Scientist: The target is a helix-turn-helix transcriptional regulator from Streptomyces. Its sequence is: MIPASQPATSQTGPGAGRPAKLYRRSEREVGVSVPARQYELAGQLLADAVEESDSTGEPVRAVLFRKAAELGERLGAEAAAGVVDLLERHGFEPRREGDTVVLGNCPFHLLARKHVETVCGMNLHLLRGALATSGDTGYEACLSPAPGRCCVVLEPAS

The starting design, a 65-residue minibinder, is: PSREERAEFTRRLVITLRRVLREIKGEENVIVTIDGDSGNVLRLNKEELIRLYRRAKRVLAALEQ

Modelled complex:
């Protein structure tokens, strides 16, 4: 096998064109992004909200926020290691700052920049839903916009 | 890119790689494609992913010293 058989892609990892390639035919593929982005999820929530709003007459933003909360509740119910671990698994990059958990990454970053009320509201309801079912009763999700991080934070519940 | 910017990217990479390795725990025949905002794409098997993760952690430690 010639190591340079793929010079157009040679700045990436090894392996293409070797005999071990036959063993890779059955390999499962997983895609991720850095920074973590969830635009397909956002698109799915938005499309579902539009369709239900059209069907029921309920205002689309209200439907979107309810569906985001319902998704959050499902995620929180499955969060065996608590809400901070859940947020890490979903790419929010949680970090403790005192008694507050700030989120270093917004998975909806570009959408949130352009559509703050809709997207940050969606995200807030998502995280409120996750808190409601994860067993972490010491936190409350709040909007606290700041440069370089997600607009949703987890603050100590009163 | 500044030292601070390199550290931030490396931190995000470490976080992402840890998450992926947790997701594929117990799977041996997996290919992971890592897509960056700049259009750079890496295609890695599990062994290569583990080596990248270990290297990223070492680089991050050095940048934060």
């Amino acid at each position: 096998m010639i190591p340079a058989s793929q010079p157009a892609t040679s700045q990436t990892g090894p392996g293409a064109g070797r005999p071990a390639k036959l063993y890779r035919r059955s390999e499962r593929e997983v895609g991720v992004s850095v920074p973590a982005r969830q635009y397909e999820l956002a698109g799915q929530l938005l499309a579902d909200a539009v369709e239900e709003s059209d069907s029921t007459g309920e205002p689309v933003r209200a439907v979107l926020f309810r569906k985001a909360a319902e998704l959050g509740e499902r995620l929180g119910a499955e969060a065996a290691a608590g809400v901070v671990d859940l947020l890490e698994r979903h790419g929010f990059e949680p970090r403790r700052e005192g008694d507050t958990v700030v989120l270093g990454n917004c998975p909806f970053h570009l959408l949130a920049r352009k559509h703050v009320e809709t997207v940050c509201g969606m995200n807030l309801h998502l995280l409120r839903g996750a808190l409601a079912t994860s067993g972490d009763t010491g936190y409350e999700a709040c909007l606290s916009p700041a440069p370089g991080r997600c607009c949703v934070v987890l603050e100590p519940a009163s | 890119p500044s030292r601070e910017e390199r550290a931030e990217f490396t931190r995000r990479l470490v976080i992402t790689l840890r998450r992926v390795l947790r997701e594929i725990k117990g799977e041996e025949n997996v290919i992971v494609t890592i897509d960056g905002d700049s259009g750079n794409v890496l295609r890695l098997n599990k062994e290569e992913l583990i080596r990248l993760y270990r290297r990223a952690k070492r680089v991050l430690a050095a940048l934060e010293q």

Where does it sit?

Colleague: Its first strand pairs with the target strand running from R28 to S33, while its first helix lies across target V32, V34 and P35 and reaches E88 and E93. All the structures and outcomes here are computed predictions, and real binding may differ.

Scientist: Each step mutates the best design so far. The first is I15K, in the binder's first helix, where isoleucine rests against target E93. What happens?

Colleague: It is predicted to stabilize the complex greatly and is carried forward. Lysine forms a salt bridge with target E88, and a positive charge probably suits this acidic patch better than a hydrocarbon. Binder R19 and R22 lose contacts, including an unfavorable approach of R22 to target R89.

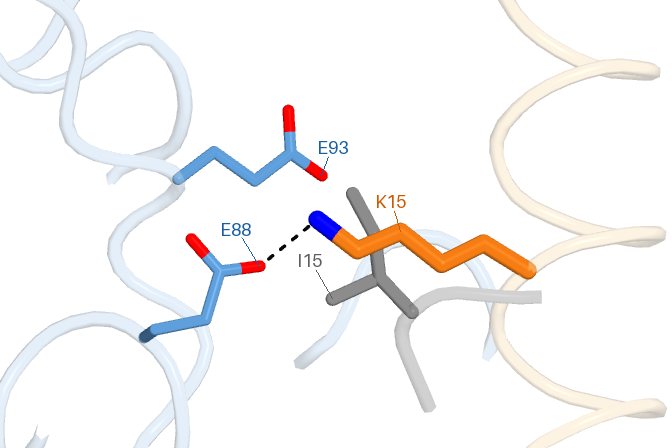
I15K beside target E88 and E93, with the old side chain gray, the new one orange and target residues blue. Throughout, dashed lines are the polar contacts of just the one model drawn; the description keeps to bonds found in a majority of the models.

Scientist: What about R19I with D37M? Binder R19 grazes target V32, while loop residue D37 pairs with target R37 and touches L110.

Colleague: A large predicted loss. I19 meets target E88 and R89, but M37 holds nothing and binder K15 loses its bridge. Breaking two charge pairs may explain it, though neither mutation is isolated.

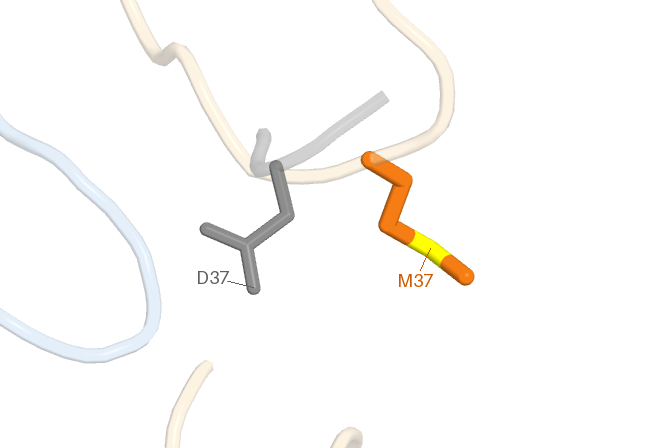
D37M, with the old binder overlaid on the new pose.

Scientist: And L13W with T33H? Binder L13 touches target V34, and T33 makes backbone hydrogen bonds with target V30 and V32.

Colleague: Together they are predicted to destabilize the complex. Those contacts survive and H33 adds a hydrogen bond to target E29, but binder F9 leaves target V34. The bulky tryptophan may crowd it out.

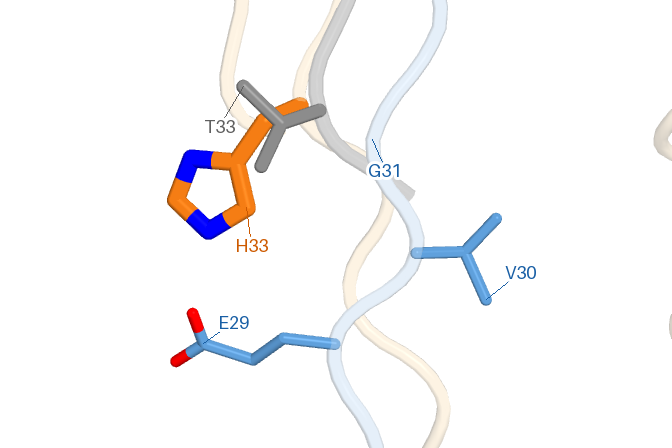
T33H near target E29, V30 and G31.

Scientist: Binder I31 lies against target E27, its backbone paired with target R28 and V30. How does I31R fare?

Colleague: Predicted stability is about the same, so isoleucine stays. Arginine gains a salt bridge to target E27, while binder R43 loses one to target E29. The two may cancel.

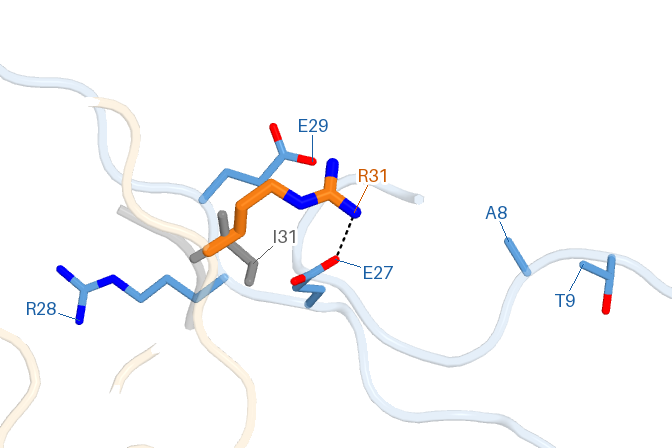
I31R with target A8, T9, E27, R28 and E29.

Scientist: What does E28D do, at a binder loop position with no lasting target contact?

Colleague: There is no real predicted change, and it is not kept. Aspartate also stays clear of the target, so shortening this acid probably matters little.

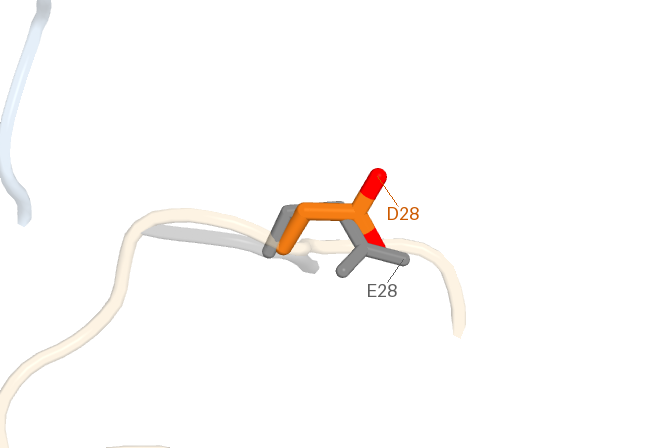
E28D, with no target residue near enough to show.

Scientist: Suppose I31W comes with N45D. The isoleucine touches target E27, and binder N45 is off the interface.

Colleague: The predicted effect is neutral, and neither is retained. W31 keeps the backbone pairing and leans on target K21, while D45 bridges to target K21 and R24. Extra contacts need not bring a predicted gain.

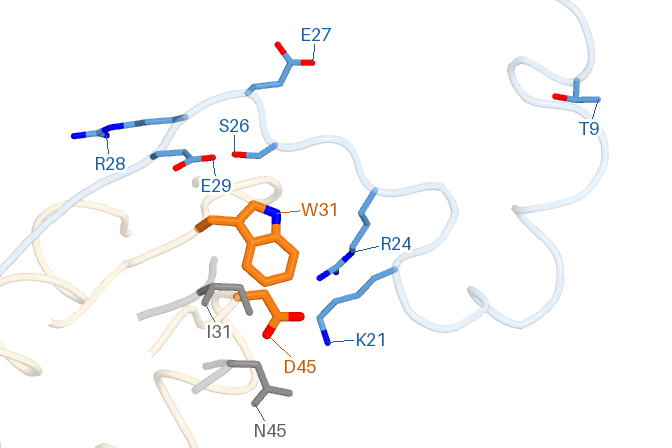
I31W and N45D near target residues including K21, R24 and E27.

Scientist: How about E8L with L17I? Neither original residue, both in the binder's first helix, steadily touches the target.

Colleague: This is a predicted gain, and both join I15K in the best design so far. The new residues make no steady target contact either, so the contacts don't explain it. An effect on the binder's own fold is possible, from either mutation or both.

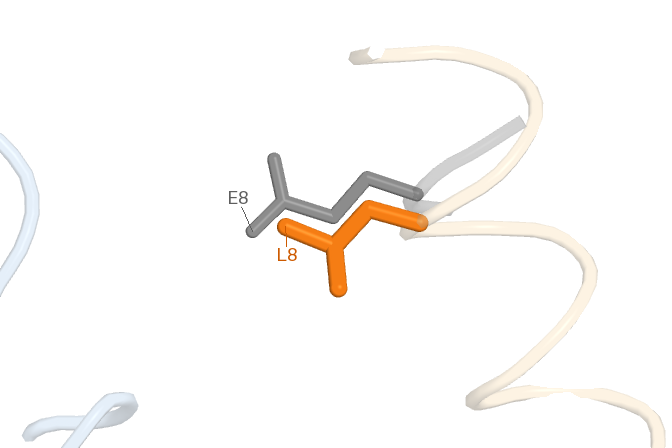
E8L, with no target residue in drawing range.

Scientist: Next, R12P with K15Q. Binder R12 touches target P35, bridges to E93 and hydrogen-bonds to the G104 backbone. Binder K15 pairs with target E88.

Colleague: The pair is predicted to destabilize the complex severely. P12 retains only a contact with target E93, and Q15 just brushes the two acids. Both salt bridges and the hydrogen bond are gone, and proline may also distort the helix.

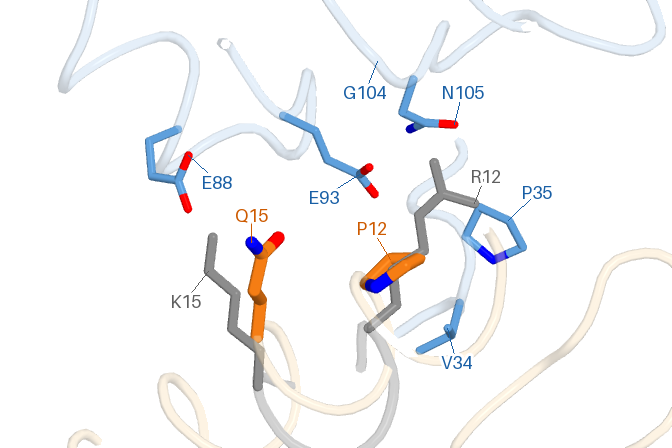
R12P and K15Q with target residues including P35, E88, E93 and G104.

Scientist: What of D37Y alone, replacing the aspartate that meets target R37 and L110?

Colleague: The predicted loss is large. Tyrosine finds no steady partner, and the strand pairing slips: the backbone of binder I31 trades target R28 for V32. This suggests that the aspartate helps hold the binder in place.

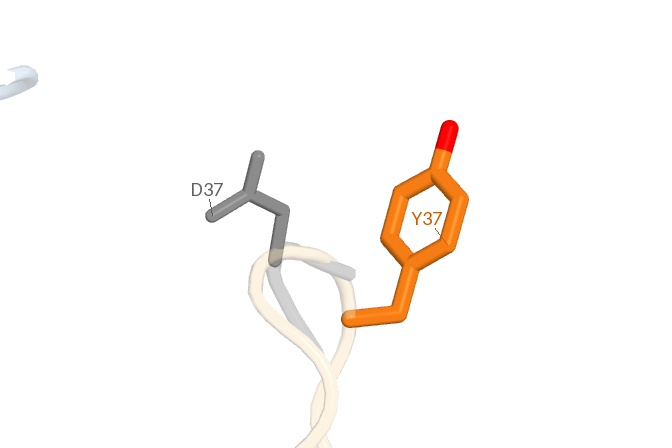
D37Y, with the old binder superimposed on the new pose.

Scientist: In the binder's first strand, I34 nestles against target V32 and V34. What follows from I34M?

Colleague: It is predicted to destabilize the complex strongly. Methionine only skims target V34, and the strand slips in the same way. Branched isoleucine favors strands and probably fits these valines better than a long, flexible chain.

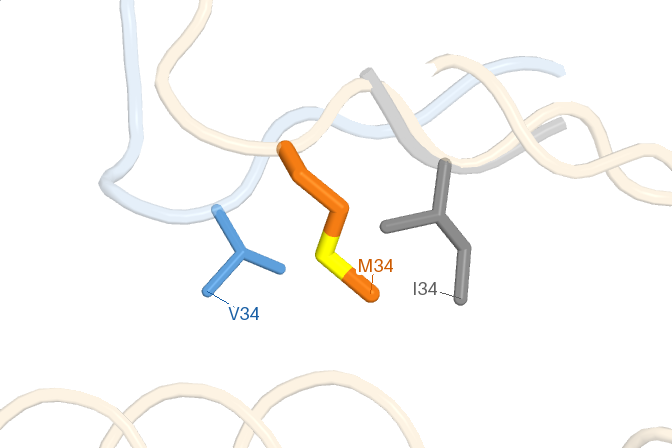
I34M near target V34, with the old binder overlaid on the new pose.

Scientist: And R12K with E23Q? Binder R12 engages target P35, E93 and G104, while E23 lightly touches target R28 and V30.

Colleague: That gives a predicted loss. Q23 behaves much like the glutamate, and K12 keeps the packing and salt bridge but lacks the hydrogen bond to target G104. Arginine's broader hydrogen-bonding head is the likely difference, though E23Q could contribute.

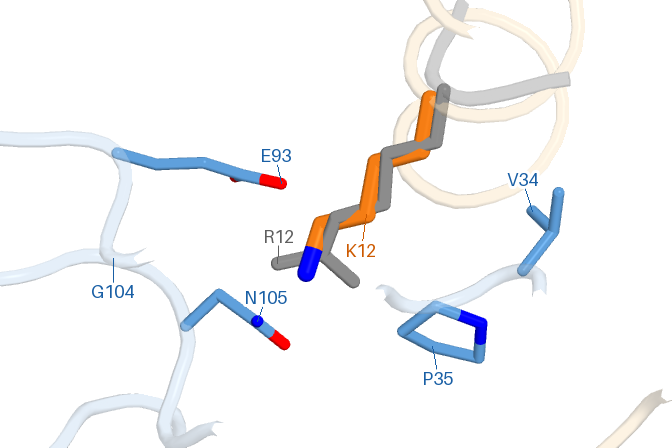
R12K with target V34, P35, E93, G104 and N105.

Scientist: Take I31M with D37L. Binder I31 contacts target E27, and D37 contacts target R37 and L110.

Colleague: A large predicted loss results. M31 preserves the isoleucine's contacts, but L37 has no steady partner, and nearby binder I34 and D35 lose packing against target V34 and S33, respectively. Removing the aspartate is the likelier cause, given D37Y.

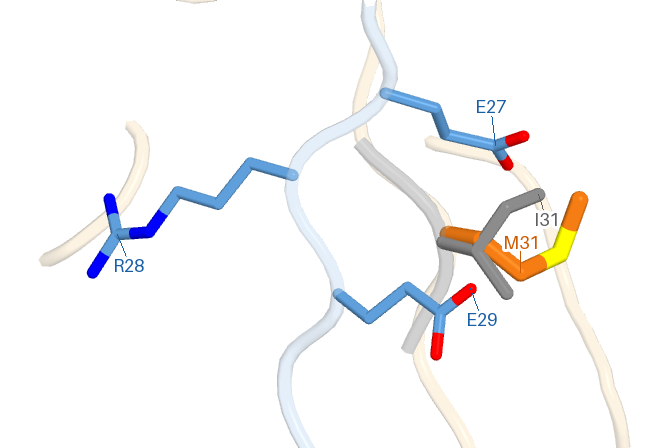
I31M beside target E27, R28 and E29.

Scientist: What does I31R do now that E8L and L17I are present? The isoleucine still rests on target E27.

Colleague: Predicted stability hardly moves, so it is not adopted. Arginine touches target E27 without a salt bridge here, and binder R43 again loses target E29. Position 31 probably tolerates substitution because its main contribution is through the backbone.

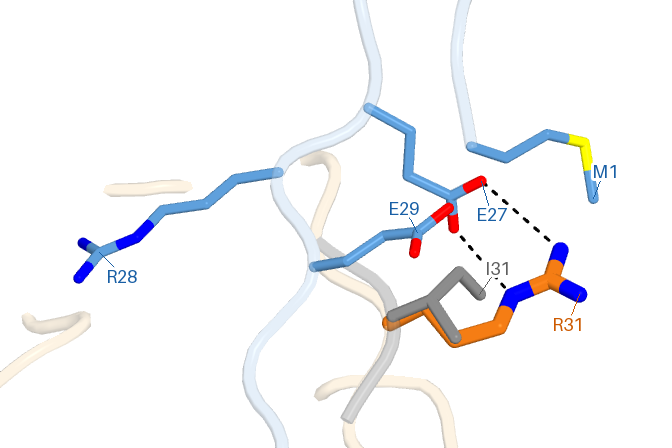
I31R with target M1, E27, R28 and E29.

Scientist: How do E27Q and N29W fare together? Both binder loop residues hold target R28, E27 by a salt bridge and N29 through the backbone.

Colleague: They are predicted to destabilize the complex greatly. Q27 touches target R28, E29 and V30 but forms no charge pair, W29 adds a backbone bond to target V30, and the strand slips. Either the missing charge or the added bulk could favor that shift.

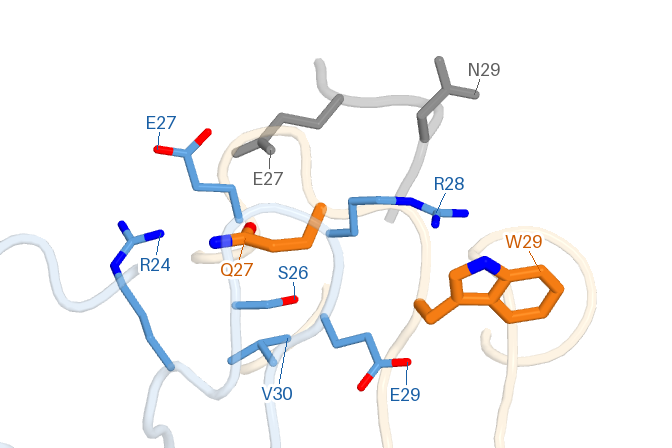
E27Q and N29W near target residues including R28, E29 and V30, with the old binder overlaid on the new pose.

Scientist: Consider K15R with R58K. Binder K15 bridges to target E88, while R58, in the second helix, has no steady target partner.

Colleague: The prediction is essentially unchanged, and neither is carried forward. R15 keeps the bridge and K58 stays off the interface. Either positive side chain seems to serve at position 15.

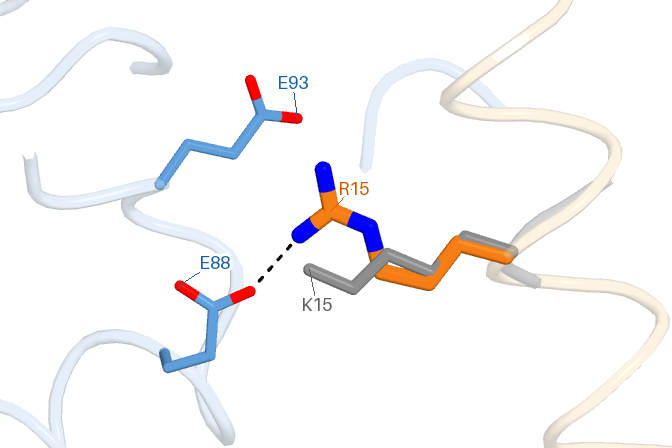
K15R beside target E88 and E93.

Scientist: R43, in the binder's second strand, forms a salt bridge with target E29. What happens with R43V?

Colleague: It brings a large predicted loss. Valine makes no lasting target contact, the pairing slips, and binder E27 loses its bridge to target R28. The R43 bridge also disappears with I31R at little predicted cost, so its absence alone doesn't explain this result.

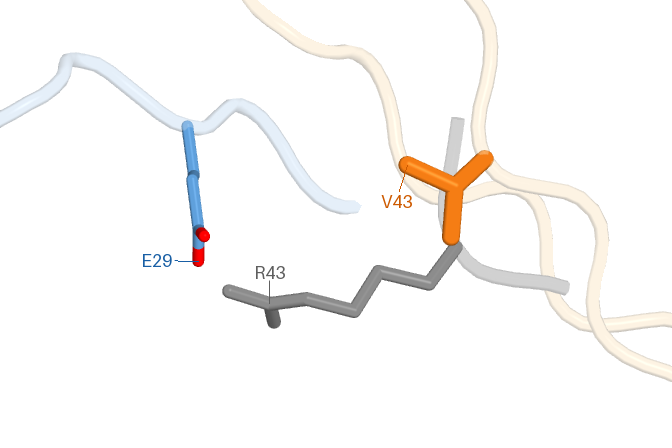
R43V with target E29.

Scientist: And D37R, where the binder's aspartate pairs with target R37 and touches L110?

Colleague: It is predicted to destabilize the complex sharply. The new arginine finds no steady contact, and the strand shifts. Repulsion from target R37 may contribute, but uncharged replacements also accompany large predicted losses, pointing to the missing aspartate as the shared cause.

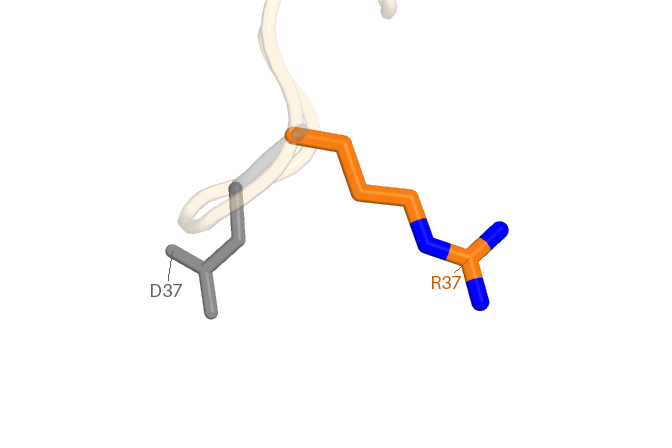
D37R, with the old binder laid over the new pose.

Scientist: Which variant ranks highest overall?

Colleague: The one carrying E8L, I15K and L17I, a large predicted gain over the start, with a confidently modelled interface. Its sequence is: PSREERALFTRRLVKTIRRVLREIKGEENVIVTIDGDSGNVLRLNKEELIRLYRRAKRVLAALEQ

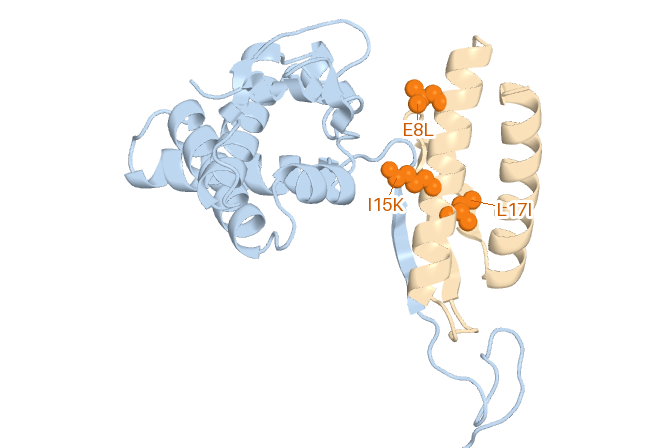
The whole final complex, with the target pale blue, the binder pale orange and side chains that differ from the start as orange spheres.

Scientist: So what does this target want from a binder?

Colleague: The predictions favor a strand whose backbone, at binder positions 29, 31, 33 and 35, pairs with target R28, V30, V32 and V34. Branched, hydrophobic I34 covers target V32 and V34, helped by binder F9, L13, T16 and V20.

Around that core, they favor complementary charges: arginine at binder position 12 for target E93 and the G104 backbone, lysine or arginine at 15 for target E88, and aspartate at 37 for target R37. They also favor keeping binder E27 and R43, opposite target R28 and E29.

Binder position 31 appears permissive. The changes to avoid are replacing D37, putting methionine at 34 or valine at 43, and probably replacing R12 or enlarging L13, although those two are seen only alongside other mutations. Every variant in which the strand pairing slips shows a large predicted loss, even when new contacts form.